# Tuning a minibinder against a thioredoxin-like ferredoxin

A helical tyrosine, met by several binder side chains at once, marks this site on the thioredoxin-like [2Fe-2S] ferredoxin from Caloramator. The site continues across a strand to loops bearing a phenylalanine and a run of small residues. A 94-residue minibinder covers it, mainly with its second and third helices.

Target sequence: MISVHICVGSSCHLKGSYQIMKIFQEIIKNKNLEEKIDLKASFCLGNCTKGVSIKVNNEIFGNINPENAKEKFDEYILKKVNNND

Starting binder: GPDSPAMRALVIRLGRRLIRILKRLLKKTEEPVKIIIISTMIEQLTELIRKGEVTSKSLLDRVTVLLSLQPDDEDVRELHRIVAEVAAAAEAAS

Predicted structure:
Amino acid sequence: MISVHICVGSSCHLKGSYQIMKIFQEIIKNKNLEEKIDLKASFCLGNCTKGVSIKVNNEIFGNINPENAKEKFDEYILKKVNNND
Amino acid sequence: GPDSPAMRALVIRLGRRLIRILKRLLKKTEEPVKIIIISTMIEQLTELIRKGEVTSKSLLDRVTVLLSLQPDDEDVRELHRIVAEVAAAAEAAS
Repeated sequence: MISVHICVGSSCHLKGSYQIMKIFQEIIKNKNLEEKIDLKASFCLGNCTKGVSIKVNNEIFGNINPENAKEKFDEYILKKVNNND
Repeated sequence: GPDSPAMRALVIRLGRRLIRILKRLLKKTEEPVKIIIISTMIEQLTELIRKGEVTSKSLLDRVTVLLSLQPDDEDVRELHRIVAEVAAAAEAAS
């Protein structure tokens, strides 16, 4: 099980964290990853000056927005799912 | 000041009020993203209160997000006004 937290604090909300969470949830559903990925929210991930931050297990990644969300999912999350297999 | 016993008690009481509102909204909400956000708020606020780490800023951040998700809920609107005033008072005292 891979833990993914998306920053949803008020600053990140303005930068599109709600839309990013919807995109991630759609990908998880469409790829049947519900049993492999635990998608959660967080209010304390750190600085979101360049976009939305996420935490994948113990690693924090920034500069995420609705426009690059699918690419970042593949790079930071899907890669770890495949490596755990 | 911002760390007075009266201010700390008020912040805890407002945090518990926010949890009650969140639990009511969770029962009515069917949208998966809203469910995730609301359940996260409940879990994290409960832990912050238990640890004595809840602050007016942490409440304001959460109720501001909740207001954007539920702009027409009167309890959310009222709590946002109260928490905003408390957070402003705490900042002015620091």

The structures and binding effects described here may be plausible, but all are computed and none is measured. Each mutant is built on and compared with the parent, the best design up to that point.

## I37->R

Binder I37, in helix 2, rests against target V8 and Y18. What happens with arginine here?

The mutant underperforms severely in silico and is dropped. No reliable bound arrangement emerges, so its contacts are unknown. A long, charged side chain probably suits this hydrophobic spot poorly.

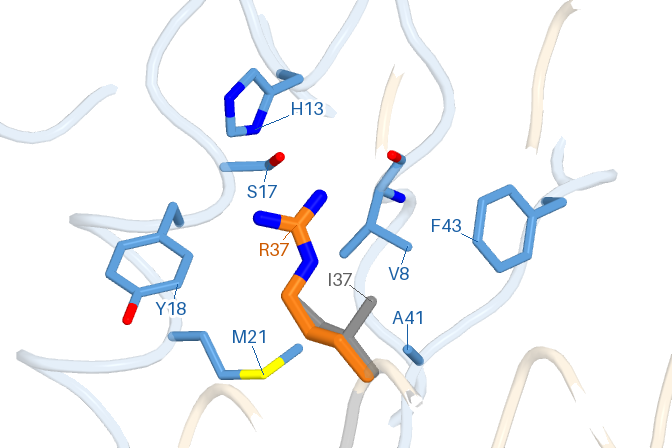
I37->R overlaid on the parent's pose near target V8, Y18 and F43, with the old side chain gray, the new one orange and target residues blue. Dashes in these pictures mark polar contacts in a single prediction; the discussion ignores those that don't recur across predictions.

## V65->I

In helix 3, binder V65 lies against target S10. How does isoleucine, one carbon larger, fare?

It is predicted to be deleterious, and valine stays. I65 reaches target V8, G9, L14 and F43, but binder D61 loses its hydrogen bond to the target's S10 backbone. The extra bulk may disturb the fit against this loop.

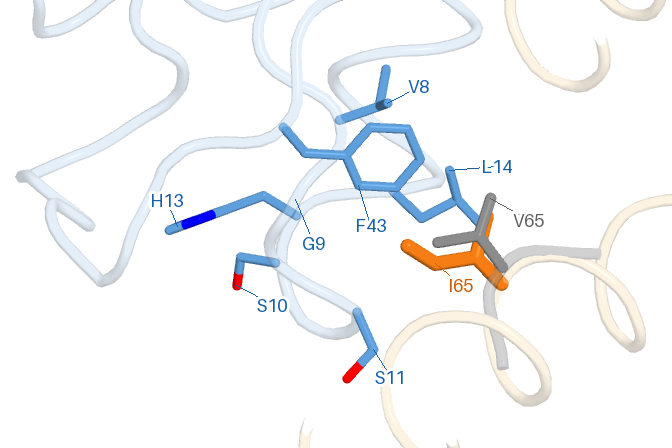
V65->I beside target V8, G9, S10, L14 and F43.

## V33->A and V65->A

Binder V33, in helix 2, touches target Y18, M21 and K22, while binder V65 meets target S10. What if both shrink to alanine?

The pair underperforms in silico and is set aside. A33 keeps target Y18 and M21, loses K22 and adds a backbone hydrogen bond to Q25. A65 only grazes target V8 and H13. Thinner packing is a likely cause, though neither replacement can be singled out.

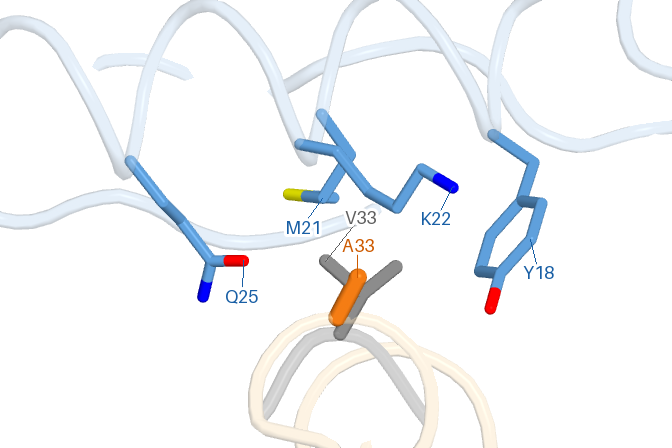
V33->A with target Y18, M21, K22 and Q25.

## E31->Q

Binder E31, in the loop before helix 2, hydrogen-bonds to target Y18. Does swapping it for uncharged glutamine matter?

The replacement is predicted to be neutral, so the parent stands. Q31 also bonds to that tyrosine, suggesting that the contact does not need a negative charge.

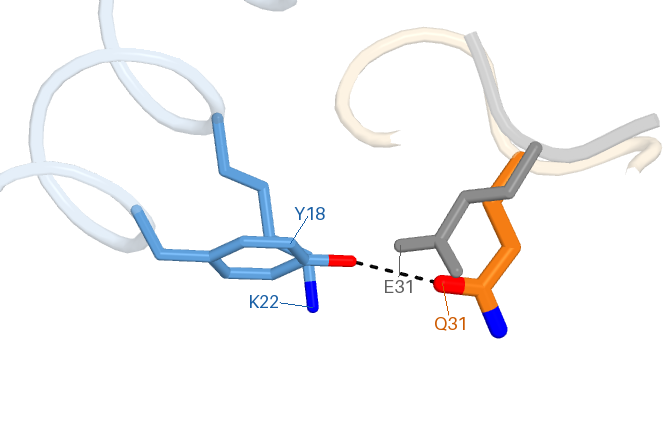
E31->Q near target Y18 and K22.

## S68->M

Binder S68, in helix 3, touches and hydrogen-bonds to target H13. What does a longer, nonpolar methionine do?

In silico the mutant is level with the parent, which is retained. M68 lies against target L14 instead. Elsewhere, binder E43 gains a salt bridge to target K40, while contacts with target V8 and F43 are lost. These shifts may offset one another.

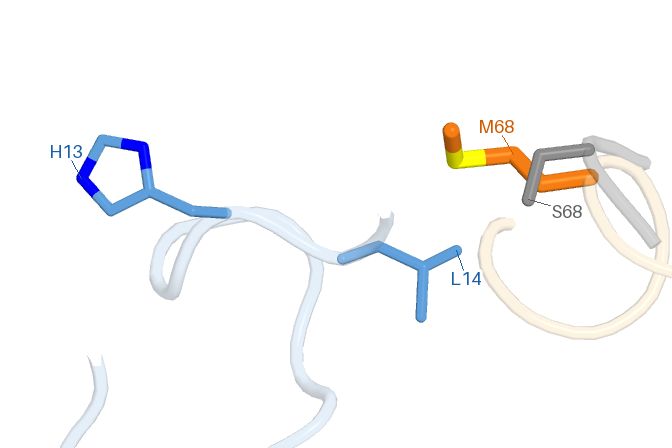
S68->M beside target H13 and L14.

## I36->T and R77->K

Binder I36, in helix 2, sits against target M21 and K40, whereas binder R77, in helix 4, has no lasting target contact. How do threonine and lysine, respectively, compare?

This mutant outperforms the parent in silico, and both replacements carry forward. T36 keeps both packing partners and hydrogen-bonds to target Q25. The backbones of binder P32 and V33 now bond to Q25 too, and binder E43 pairs with target K40, although binder I37 leaves target V8.

Threonine is branched like isoleucine but offers a hydroxyl, a natural partner for glutamine's amide. Its location makes T36 the likelier contributor, but the two replacements are not tested apart.

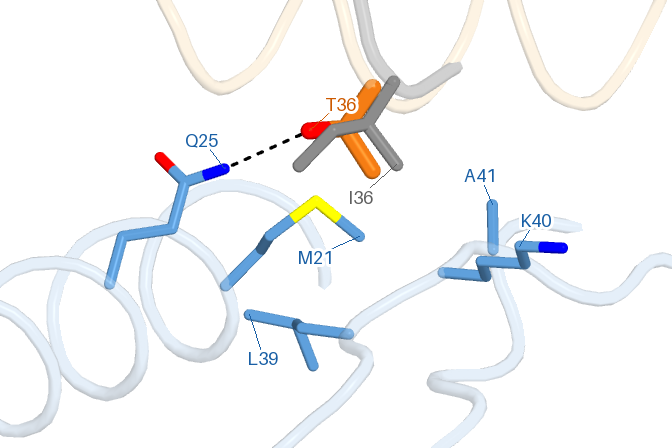
I36->T among target M21, Q25, L39, K40 and A41.

## S58->T

Binder S58, in helix 3, makes no persistent contact with the target. Does threonine's extra methyl group register?

The change is predicted to be deleterious and is not kept. T58 also stays clear of the target, while binder I37 and V65 gain packing on target V8 and S10, respectively. The contacts do not explain this result.

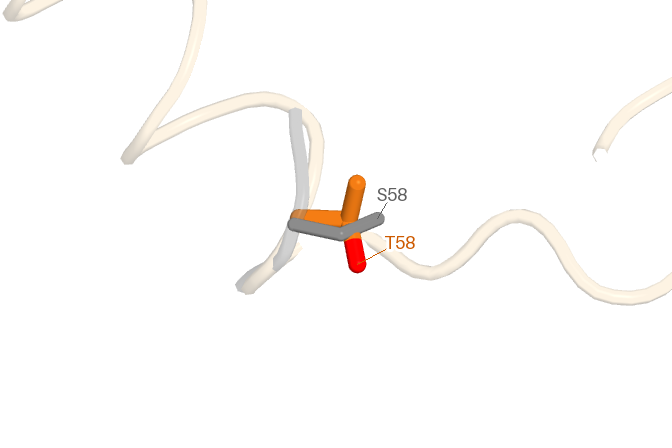
S58->T, with no target residue near enough to draw.

## P32->E

Binder P32 begins helix 2, its backbone hydrogen-bonded to target Q25. What follows when glutamate takes its place?

The mutant underperforms in silico, so proline remains. E32 merely brushes target Q25, and the backbone bonds from binder positions 32 and 33 both disappear. Proline's rigid ring may help hold the start of the helix in position.

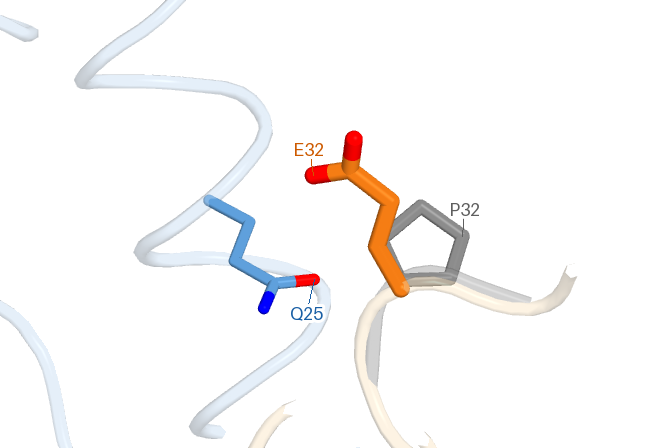
P32->E next to target Q25.

## E31->D

Binder E31 still hydrogen-bonds to target Y18. How does aspartate, with the same charge on a shorter arm, perform?

It is predicted to be beneficial, and this mutant becomes the parent. D31 keeps the bond and also nestles against the tyrosine. Binder I37 regains target V8, while binder K34 and L69 lose touch with target Y18. Since glutamine makes little difference here, shorter reach and lower flexibility plausibly matter more than charge.

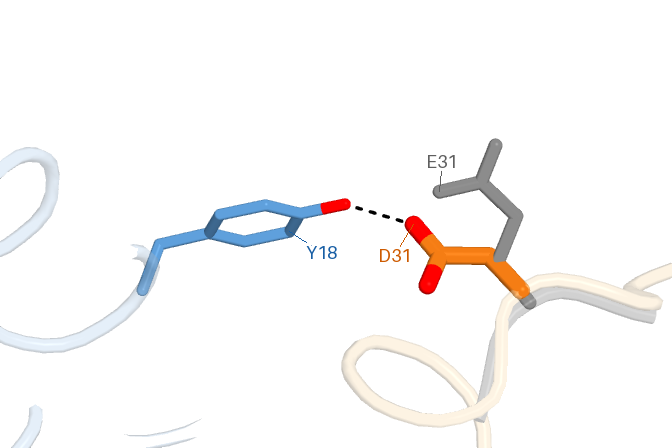
E31->D beside target Y18.

## S68->A

In this parent, binder S68 only skims target L14. What is the effect of removing its hydroxyl?

The predicted effect is neutral, and serine is kept. A68 skims the same leucine, and binder V65 adds contact with target G9. With methionine also tolerated, this position seems to contribute little.

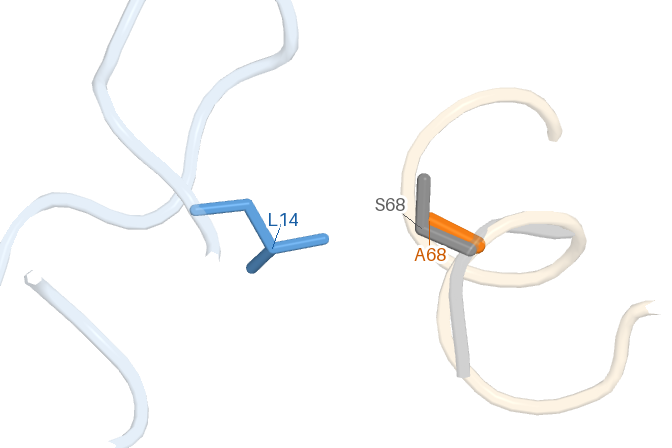
S68->A near target L14.

## P32->I

Binder P32 retains its backbone bond to target Q25. How does a branched, hydrophobic isoleucine do there?

It underperforms by a wide margin in silico and is discarded. I32 leans on target Q25 but lacks the backbone bond, and binder I37 picks up target M21. As with glutamate, losing proline may alter the start of the helix, and new packing apparently cannot compensate.

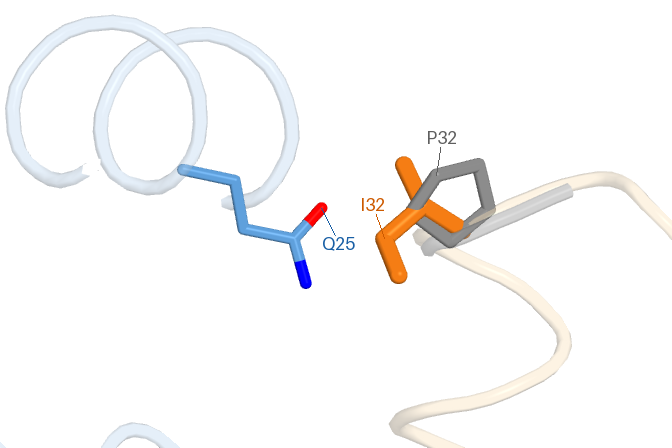
P32->I next to target Q25.

## M41->Y and D61->F

Binder M41, in helix 2, contacts target F43, and binder D61, in helix 3, hydrogen-bonds to the backbone of target S10. What if both become aromatic?

The combination is predicted to be strongly deleterious, leaving the parent unchanged. Y41 still meets target F43, while F61 lies against target G9, S10 and F43 without the hydrogen bond. The missing bond or crowding by two rings could be responsible, and the replacements' effects cannot be separated.

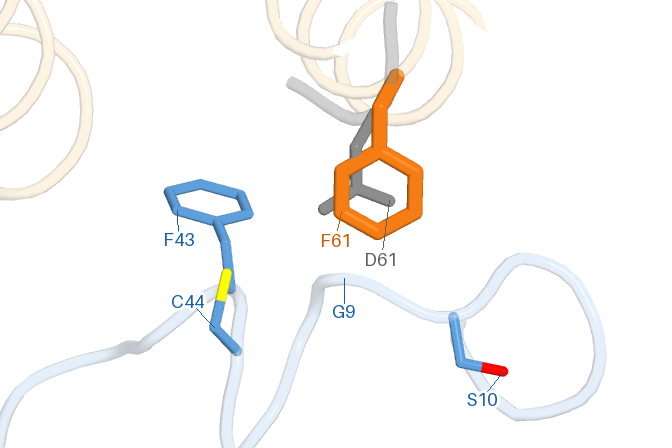
D61->F with target G9, S10, F43 and C44.

## P32->Q and Q44->G

Binder P32 bonds through its backbone to target Q25. Farther along helix 2, binder Q44 bonds to the backbone of target A41 and touches target F43. What do glutamine at 32 and glycine at 44 bring?

Together they underperform in silico, and neither is kept. Q32 preserves the backbone bond, but G44 has no lasting contact with the target. The cost may come from those lost contacts, from glycine loosening the helix, or from giving up proline's rigidity.

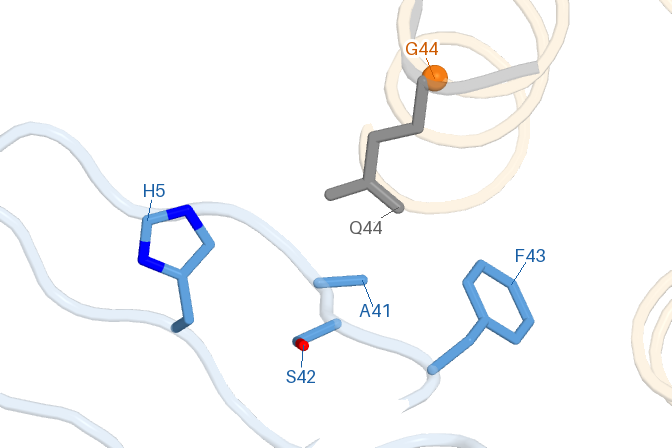
Q44->G near target H5, A41, S42 and F43.

## T40->S

Binder T40, in helix 2, touches target A41 and hydrogen-bonds to its backbone. What happens without threonine's methyl group?

The serine mutant outperforms in silico and takes over as parent. S40 keeps both interactions. Binder I37 now reaches target F43, and target S10 gains another hydrogen bond from binder D61 and packing from binder T64. The smaller side chain may let both helices settle more snugly.

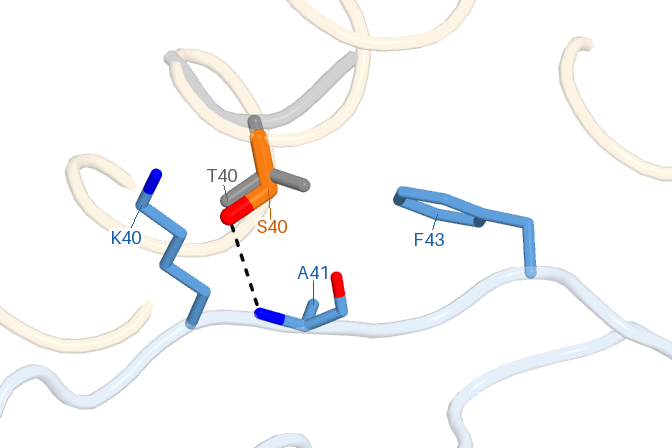
T40->S beside target K40, A41 and F43.

## V65->T

Binder V65 now rests on target G9, S10 and L14. How does a polar residue of similar shape compare?

Threonine is predicted to be neutral, so valine stays. T65 hydrogen-bonds to the backbones of target V8 and S10 and touches V8 and L14. The new bonds may only repay the cost of stripping water from the hydroxyl. Given the isoleucine result, size seems more important here than polarity.

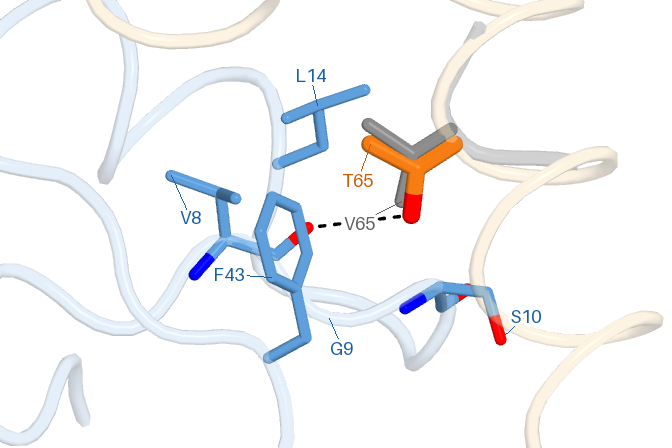
V65->T among target V8, G9, S10, L14 and F43.

## I37->A

Binder I37 currently lies against target V8 and F43. What comes of trimming it to alanine?

The replacement is predicted to be highly deleterious and is rejected. A37 scarcely reaches target A41 and F43, and binder T64 loses target S10, although binder V65 gains target F43. Together with the arginine result, this suggests a need for substantial hydrophobic bulk.

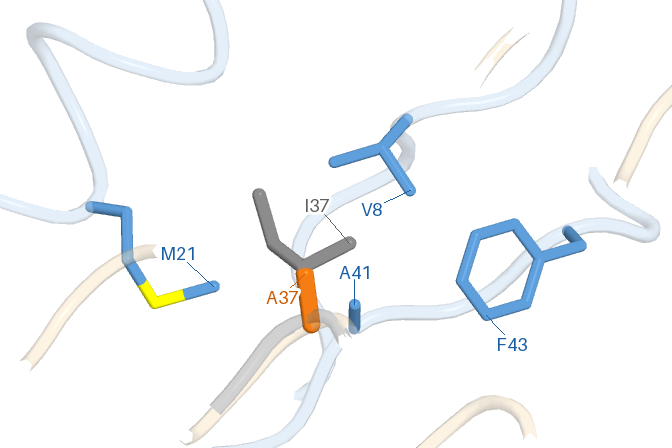
I37->A with target V8, M21, A41 and F43.

## The resulting design and what the target favors

The best design overall is the T40->S mutant, which also carries E31->D, I36->T and R77->K. It far outperforms the starting binder in silico, and its interface is predicted with confidence.

Final binder: GPDSPAMRALVIRLGRRLIRILKRLLKKTEDPVKITIISSMIEQLTELIRKGEVTSKSLLDRVTVLLSLQPDDEDVKELHRIVAEVAAAAEAAS

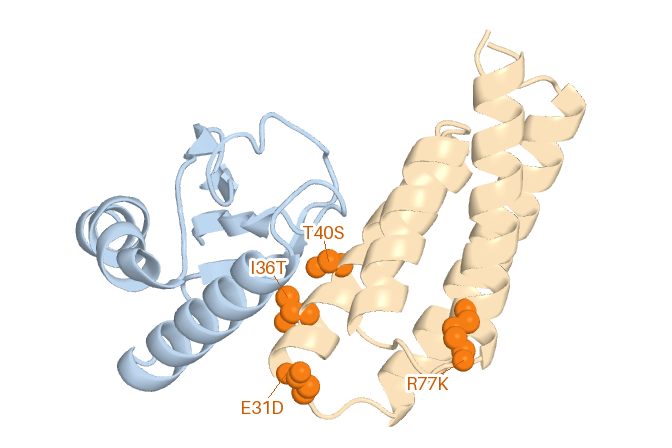
The final complex, with the target pale blue, the binder pale orange and side chains that differ from the start as orange spheres.

The predictions favor a hydrophobic center, with binder I37 against target V8 and F43, flanked by binder V33 on the target helix and binder M41 on target F43. Around it, they favor short polar side chains on the binder: D31 for target Y18, S40 for the target's A41 backbone and, probably, T36 for target Q25. Proline is preferred at binder position 32 and a valine-sized residue at 65, while 68 is tolerant. The best model also retains hydrogen bonds from binder Q44 and D61 to the target backbone and a salt bridge from binder E43 to target K40, though none is tested alone.

The predictions argue against a charged or tiny residue at binder position 37, replacing proline at 32, extra bulk at 65, threonine at 58, and paired aromatics at 41 and 61. On this surface they reward a close fit that preserves backbone hydrogen bonds more than they reward added bulk.